Antibody Fv replacements against Kipferlia bialata acylphosphatase

The target, acylphosphatase from Kipferlia bialata: MQAAAFRVTGRVQGVWMRKYTREAALKNGAKGYVENMPDGSVAGWAMCDAEGLSHFEAFLHEGSPGARVETVEMEPMTDTGILYILC

The starting antibody Fv: VH: EVQLVESGGGLVQPKGSLKLSCAASGFTFSNYYMNWVRQAPGKGLEWVARILNKLFNYATYYADSVKDRFTISRDDSQSMLYLQMNNLKTEDTAMYYCVREERIAGYLLSARYLDYWGQGTLVTVSA VL: DIQMTQSTSSLSASLGDRVTISCRASQDIEYALNWYQQKPDGTVKVLIYYASELQSGVPSRFSGSGSGTDYSLTISNLEQEDIATYFCQQSESSLGTFGGGTKLEIK

Predicted structure:
């Protein structure tokens, strides 16, 4: 299991991006969190195996059907304190 | 266990300023999103301001009614939440609650809610 | 903004009754709906989150249901301590909005 923080810029709010991100996480076995940020980006974190995380990152580059993704940042995450929130 | 104790409320004139504080204990404060919610006398609840944790660069959100006048901030080393209120108006008169935000993240359930509330501090804006 | 409507502003019921409090969102909020109880002394606690999940320590006579735009809080076997105002709140937005509240009284 690996965890990564992500941040997606572009036209990514108001286009159902969080919904499609949650669905992509489900498809790839990724658990995590996604949030609409005040600067217009979508950010969060995801945890799954390396293959699932790679597929999830590929979704982030595509975005929801209405999105126009400009950048995707993914960084390894080592702080497991946030993971206590997962049921 | 979890405790949120607000202070700094009082009587202030219109266009005045006031800073609210909230002392948190009984949990790892730095992991949680924190919020201010207010209730005008005899009225309902209004979510006023929200601040995320370090992972999200302490991003802040404000209700339109207070934007550019109020500033939420936090000090994780002291487990303190703050609300700086400037250019106060009579409609800002309310009980102000310090509130913890809990999140449940997962691919089957994505929830966030206000799980612990302080007792509130009263702000009265009156000429 | 997503507007939350509690069409009943106050409700009277007898001890032991089952009561249902309704909440409607101005758009689909996909179960991102919470219920809060505010006692007469002003203390507030969460009862239900994500439409139907019971918060730890909340009596099982409280339950939540609904989907889309229409949600409900049900209190079975009403007790004196349930005198309170009940607020729904959507959490789909980055700052959620509250319904206007439903004040519950025991007759």
């Amino acid at each position: 299991m690996q965890a990564a923080a992500f941040r997606v810029t572009g036209r990514v709010q108001g286009v159902w991006m969080r919904k499609y991100t949650r669905e992509a996480a489900l498809k790839n076995g990724a658990k995590g969190y996604v949030e609409n940020m005040p600067d217009g980006s979508v950010a969060g974190w995801a945890m799954c195996d390396a293959e699932g995380l790679s597929h999830f990152e590929a979704f982030l580059h595509e975005g929801s059907p209405g999105a126009r993704v400009e950048t995707v940042e993914m960084e390894p995450m080592t702080d497991t304190g946030i993971l206590y929130i997962l049921c | 266990e979890v405790q949120l104790v607000e202070s700094g409320g009082g009587l202030v004139q219109p266009k005045g300023s006031l800073k609210l504080s909230c002392a948190a204990s009984g949990f790892t404060f730095s992991n949680y999103y924190m919020n201010w919610v207010r209730q005008a006398p005899g009225k309902g609840l209004e979510w006023v301001a929200r601040i995320l944790n370090k992972l999200f660069n302490y991003a802040t959100y404000y209700a339109d009614s207070v934007k550019d006048r109020f500033t939420i901030s936090r000090d994780d080393s002291q487990s303190m939440l703050y609300l700086q209120m400037n250019n106060l108006k009579t409609e800002d008169t309310a009980m102000y609650y310090c509130v913890r935000e809990e999140r449940i993240a997962g691919y089957l359930l994505s929830a966030r809610y206000l799980d612990y509330w302080g007792q509130g501090t009263l702000v009265t804006v009156s000429a | 903004d997503i507007q939350m409507t509690q069409s009943t502003s106050s409700l009277s019921a007898s001890l032991g009754d089952r009561v249902t409090i309704s909440c409607r969102a101005s758009q689909d909020i996909e179960y991102a709906l919470n219920w809060y109880q505010q006692k007469p002394d002003g203390t507030v606690k969460v009862l239900i989150y994500y439409a139907s999940e019971l918060q730890s320590g909340v009596p099982s006579r409280f339950s939540g249901s609904g989907s889309g735009t229409d949600y409900s809080l049900t209190i079975s076997n009403l007790e004196q301590e349930d005198i309170a105002t009940y607020f729904c709140q959507q959490s789909e937005s980055s700052l959620g909005t509250f319904g206007g509240g439903t004040k519950l009284e025991i007759k």

The starting site ran across the target's strand residues Tyr33, Glu35, Met37 and Trp45, the Pro38 loop, and a helix bearing Arg18, Lys19 and Arg22. The heavy chain covered the strands and loop, while light-chain glutamates paired with the basic helix. H: and L: mark the antibody chains, numbered sequentially rather than by an antibody scheme, and unprefixed residues belong to the target. All structures and binding effects here were computed, and none was measured. Each candidate was compared with the parent sequence, meaning the best design up to that point.

1. H:L109W replaced a CDR-H3 leucine that had no stable contact with the target. Predicted affinity increased, and this became the parent sequence. The tryptophan lay between helix residues Thr21, Arg22, Ala25 and Phe56 and strand residues Phe6, Lys31 to Val34 and Ala46. It also packed against Ala30 and hydrogen-bonded to the backbones of Ala30 and Val34, while H:Tyr107 picked up Gly29 and Ala30. The large indole probably filled a pocket that leucine had not engaged, anchoring the loop.

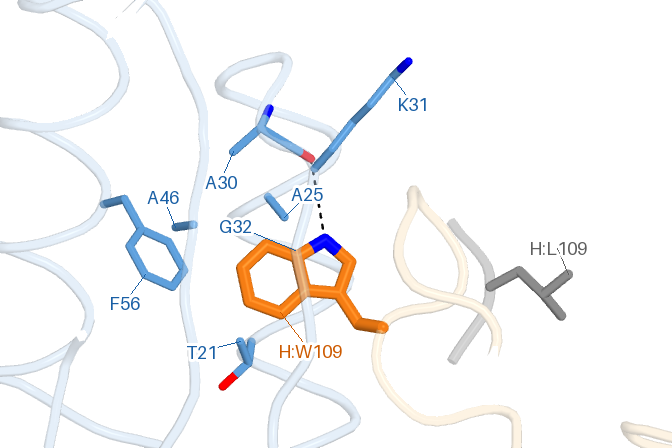
H:L109W among target Thr21, Ala25, Ala30, Lys31, Gly32, Ala46 and Phe56, with the old side chain gray, the new one orange and target residues blue. Each close-up shows one of several predicted models, with close polar atoms joined by dashes; some don't hold up in repeat predictions, and the text doesn't count them.

2. L:D28N removed the charge from a CDR-L1 aspartate that rested against Trp16. Predicted affinity was essentially unchanged, so the parent sequence stayed. The asparagine only grazed Trp16, and H:Tyr107 lost Ala30. Neither that packing nor the charge seemed to matter much.

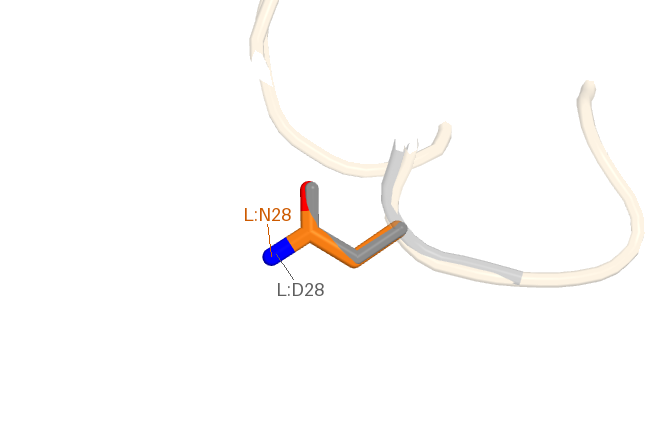
L:D28N, with no target residue near enough to be drawn.

3. H:G106A added a methyl group to a CDR-H3 glycine whose backbone hydrogen-bonded to that of Gly32. The candidate tied with the parent sequence in silico and was not kept. The alanine brushed Lys31 and Gly32, and the backbone bond passed to H:Ala105. H:Phe56 gained Tyr33, but it and H:Leu55 lost Trp45, and H:Tyr107 lost Leu26. The loop apparently traded contacts without net benefit.

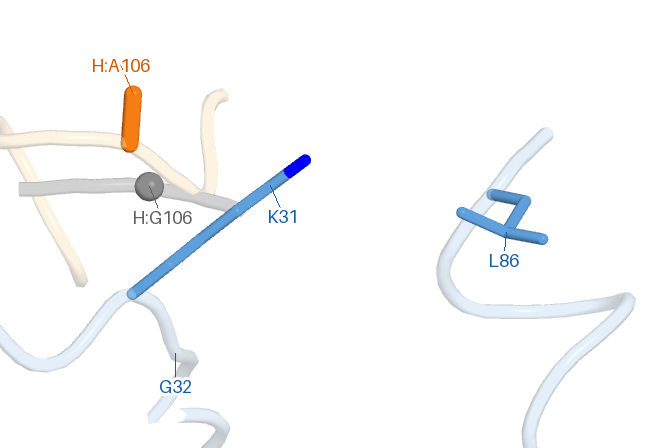
H:G106A beside target Lys31, Gly32 and Leu86.

4. L:Y50I/E92W/S94A removed polar groups from the light chain. L:Tyr50 had hydrogen-bonded to Arg22, L:Glu92 had formed a salt bridge and a backbone hydrogen bond with Arg18, and L:Ser94 had skimmed Glu35 and Asn36. Predicted affinity was lower, and the set was dropped. L:Trp92 kept the backbone bond and packed on Arg22, but the salt bridge and the tyrosine's hydrogen bond were gone, as was the bond from H:Trp109 to Ala30. Nonpolar packing was probably a poor substitute for polar partners to these arginines, though no single replacement can be blamed.

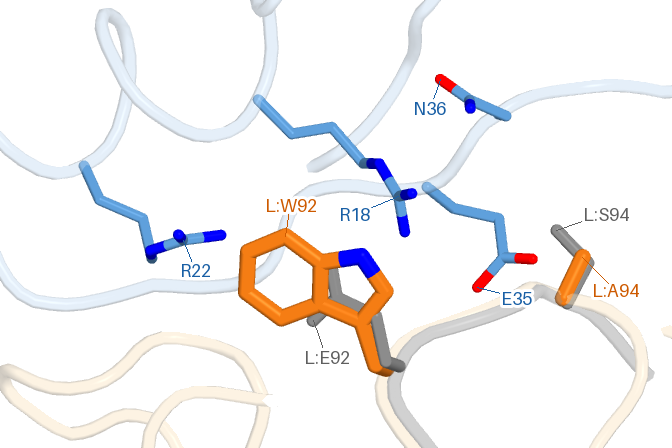
L:E92W/S94A with target Arg18, Arg22, Glu35 and Asn36.

5. H:R50H/L:S93G/L:S94N changed a CDR-H2 arginine that formed a salt bridge with Glu35, plus CDR-L3 serines lightly touching Arg18 (L:Ser93) and Glu35 and Asn36 (L:Ser94). This candidate underperformed in silico and was discarded. Its placement on the target was too uncertain to assign contacts. Histidine is shorter than arginine and mostly neutral, so losing the salt bridge is a plausible cause, but the serine replacements may have contributed.

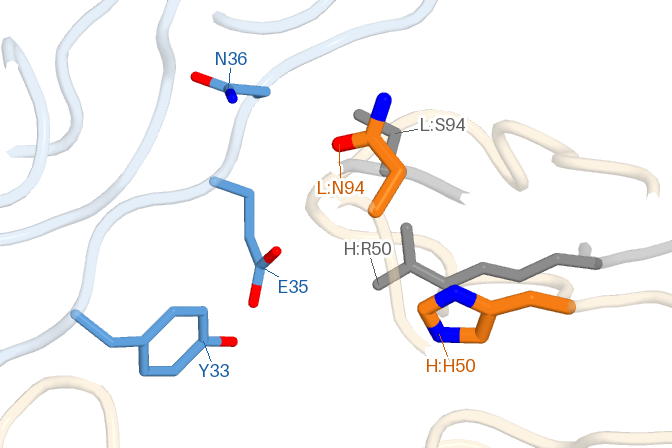
H:R50H/L:S94N near target Tyr33, Glu35 and Asn36.

6. H:L108I/L:D28N/L:S91Y combined the Trp16-facing replacement from candidate 2 with changes to H:Leu108, which grazed Arg22, and L:Ser91, which grazed Arg18. The result was inferior by the score, leaving the parent sequence in place. H:Ile108 still grazed Arg22, and neither new light-chain residue held a contact. H:Arg103 gained a hydrogen bond to target Tyr33, but H:Tyr33 lost its packing there and H:Tyr107 left Leu26 and Gly29. Since L:D28N alone had been neutral, the branched isoleucine or bulky tyrosine may have displaced CDR-H3.

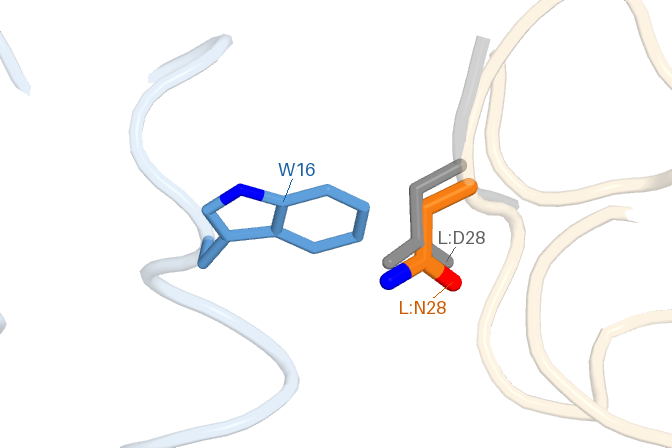
L:D28N next to target Trp16.

7. H:A59F enlarged a CDR-H2 alanine that packed against Pro38. Predicted affinity decreased sharply, and the replacement was rejected. No reliable binding arrangement emerged, so the explanation is tentative: the methyl group probably sat too close to the target loop to leave room for a phenyl ring.

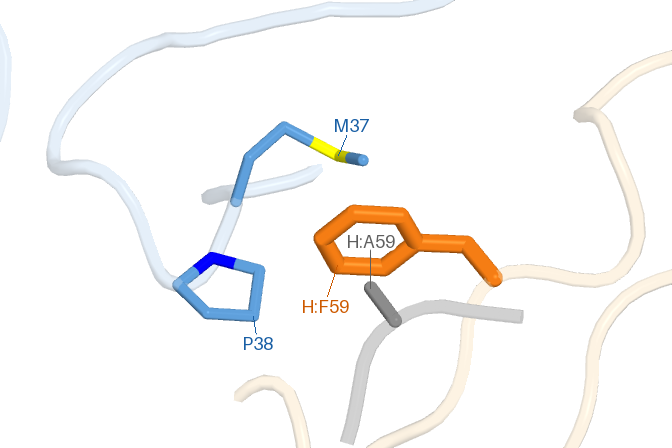
H:A59F by target Met37 and Pro38.

8. H:A105G trimmed a CDR-H3 alanine that leaned on Ile85 and Leu86. It came out level by the score and was not adopted. The glycine gave up that packing and formed a backbone hydrogen bond with Gly32, while H:Tyr107 lost Gly29. These small changes may have cancelled out.

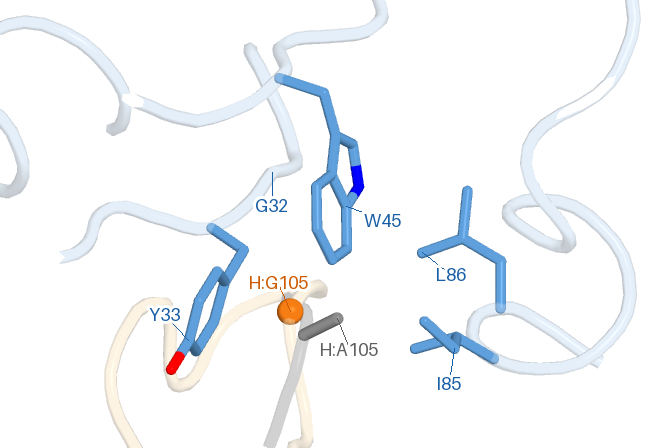
H:A105G with target Gly32, Tyr33, Trp45, Ile85 and Leu86.

9. H:Y107G/H:S110I/L:Y50R altered a tyrosine lying against Leu26, Gly29, Ala30 and Lys31, a serine skimming Arg18, Tyr33 and Val34, and the tyrosine hydrogen-bonded to Arg22. Predicted affinity decreased, and none was carried forward. No new residue held a contact, and H:Trp109 lost Ala30 and Phe56, despite some added packing by H:Leu55, H:Phe56 and H:Leu108. Removing the H:Tyr107 ring may have loosened the anchor, and an arginine would be an unfavorable partner for Arg22, but the effects could not be separated.

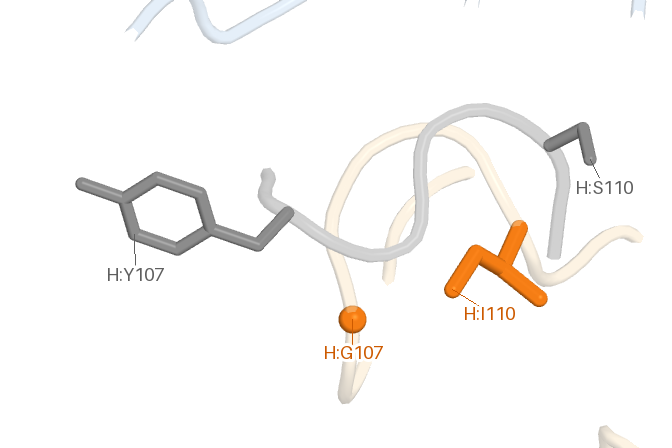
H:Y107G/S110I, with no target residue close enough to appear.

10. H:L55F put an aromatic ring in place of a CDR-H2 leucine that packed on Trp45. It outperformed the parent sequence in silico and took its place. The phenylalanine kept Trp45 and added Ala5, Gly44 and Met77. H:Asn31 also reached Ile85, and H:Phe56 reached Tyr33. A broad, flat side chain likely covered this nonpolar sheet surface more completely.

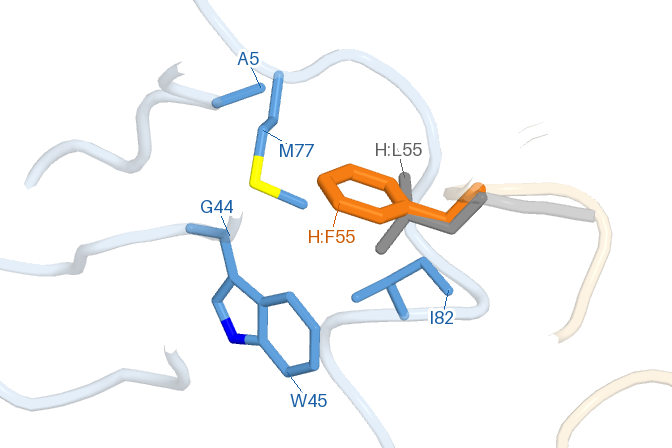
H:L55F against target Ala5, Gly44, Trp45, Met77 and Ile82.

11. H:G106P returned to the glycine that was backbone-bonded to Gly32. Predicted affinity was higher, and the proline was kept. Lacking a backbone NH, it lost the bond and only brushed Lys31, while H:Arg112 recovered a salt bridge with Glu35 seen in the starting design. The local contacts hardly explain the gain. Alanine had also lost the bond at no net cost, so proline may have helped by holding CDR-H3 in a suitable shape.

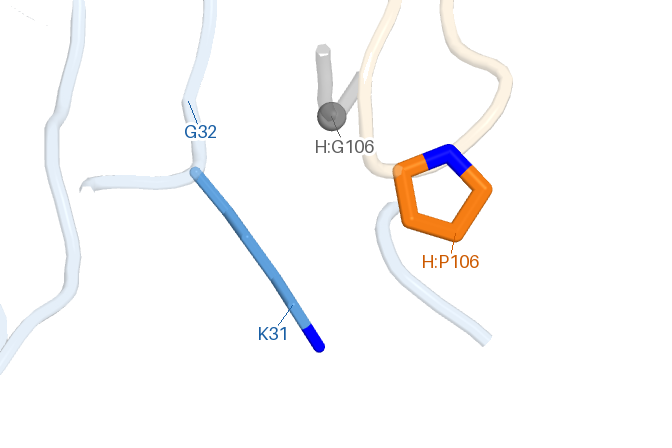
H:G106P beside target Lys31 and Gly32.

12. H:S110R introduced a long, basic side chain where serine had lightly touched Tyr33 and Val34. The candidate was inferior by the score and was set aside. The arginine packed against Arg18, and the likely cost was added positive charge beside an already basic helix.

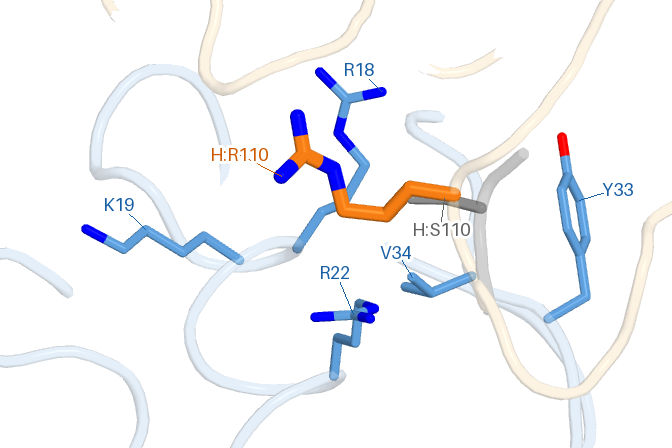
H:S110R near target Arg18, Lys19, Arg22, Tyr33 and Val34.

13. H:R103H/H:A105P/L:E30D changed an arginine packed on Tyr33, an alanine that by then had no stable contact, and a glutamate that packed on Lys19 and formed a salt bridge with it. Predicted affinity increased, making this the parent sequence. H:His103 kept Tyr33 and added Trp45 and Ile85, H:Pro105 remained out of contact, and L:Asp30 kept the packing without the salt bridge. L:Asp28 again rested on Trp16. The histidine ring may have suited its aromatic neighbors and the proline may have stiffened the loop, but neither was tested alone.

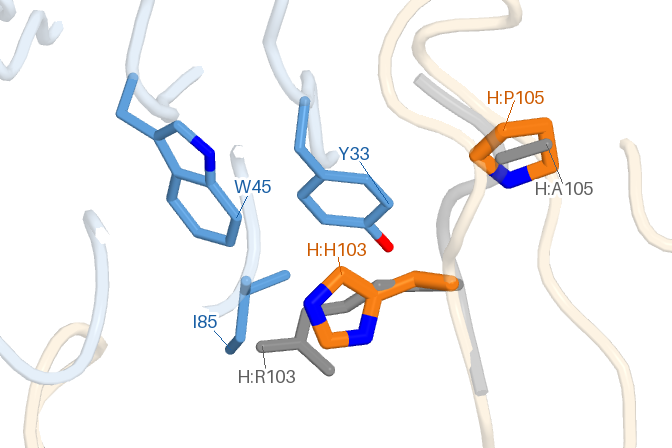
H:R103H/A105P with target Tyr33, Trp45 and Ile85.

14. H:Y33F/S110D/A111K replaced a CDR-H1 tyrosine packed on target Tyr33, the serine skimming Tyr33 and Val34, and an alanine grazing Tyr33. The combination was superior by the score and became the parent sequence. H:Phe33 preserved the packing, H:Asp110 formed a salt bridge with Arg22, and H:Lys111 held no contact. Near the target's C-terminus, H:Asn53 hydrogen-bonded to Tyr84, H:Phe55 packed on it, and H:Asn31 reached Cys87. A benefit from the aspartate would fit the loss seen with arginine there, although the credit belongs to the whole set.

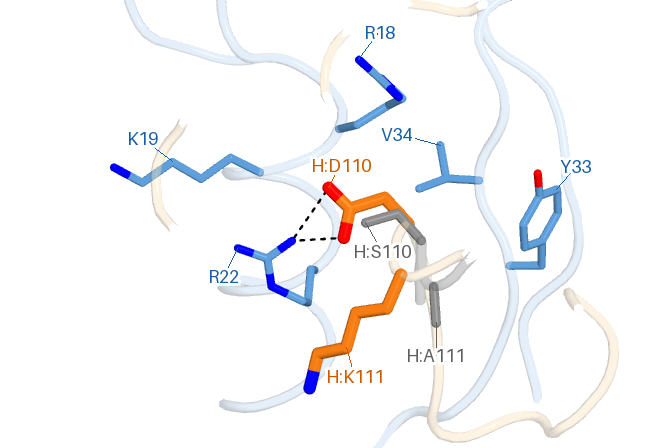
H:S110D/A111K near target Arg18, Lys19, Arg22, Tyr33 and Val34.

15. H:N53S/I104W/P105T changed the asparagine hydrogen-bonded to Tyr84, an isoleucine packed on Tyr84, and the non-contacting proline. It underperformed in silico and was not kept. The serine and threonine held no contact, and the tryptophan merely grazed Trp45, Ile82 and Ile85. H:Asn31 and H:Phe55 both lost Tyr84, and H:Asn31 lost Cys87 too. The loss of the cluster around Tyr84 was the probable cause, whichever replacement triggered it.

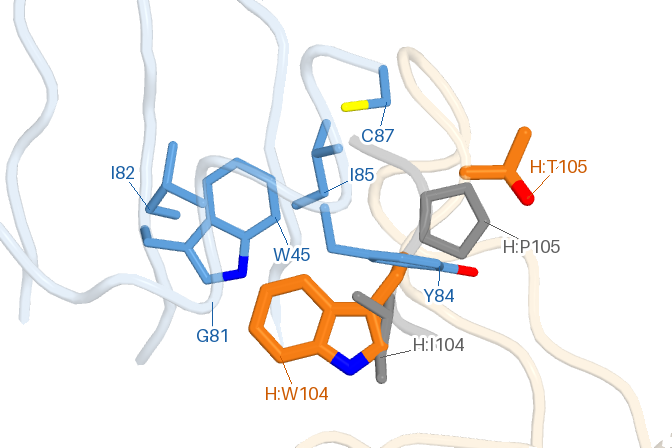
H:I104W/P105T with target Trp45, Gly81, Ile82, Tyr84, Ile85 and Cys87.

Candidate 14 was the best overall, with a confidently modelled interface and far higher predicted affinity than the starting design. It carried H:Y33F/L55F/R103H/A105P/G106P/L109W/S110D/A111K and L:E30D.

Its sequence: VH: EVQLVESGGGLVQPKGSLKLSCAASGFTFSNYFMNWVRQAPGKGLEWVARILNKFFNYATYYADSVKDRFTISRDDSQSMLYLQMNNLKTEDTAMYYCVREEHIPPYLWDKRYLDYWGQGTLVTVSA VL: DIQMTQSTSSLSASLGDRVTISCRASQDIDYALNWYQQKPDGTVKVLIYYASELQSGVPSRFSGSGSGTDYSLTISNLEQEDIATYFCQQSESSLGTFGGGTKLEIK

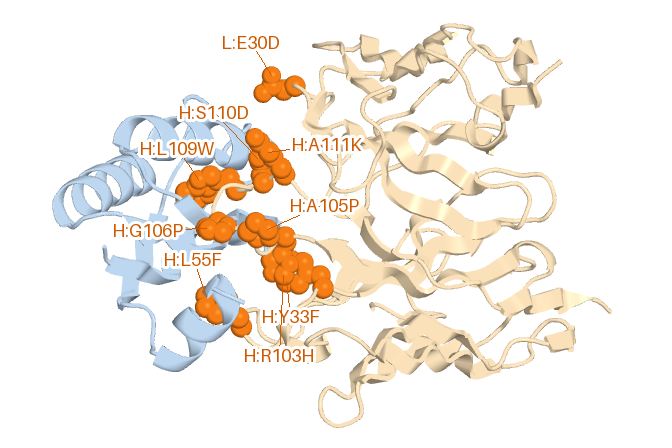
The final complex, with the target pale blue, the binder pale orange and the side chains that differ from the start as orange spheres.

For this target, the predictions favor tryptophan at H:109, seated between helix and sheet, and phenylalanine at H:55 over Trp45 and Met77. Both gains came from single replacements, as did that of proline at H:106. They also favor acidic or hydrogen-bonding partners for the basic helix: H:Asp110 and L:Tyr50 for Arg22, L:Glu92 for Arg18, and L:Asp30, which formed salt bridges with Lys19 and Arg22 in the final model. With evidence only from combined replacements, they support keeping H:Arg50 opposite Glu35 and H:Asn53, H:His103 and H:Ile104 around Tyr84. They disfavor a bulky ring at H:59 against Pro38, positive charge at H:110, and trading the light chain's polar contacts with the helix for nonpolar ones.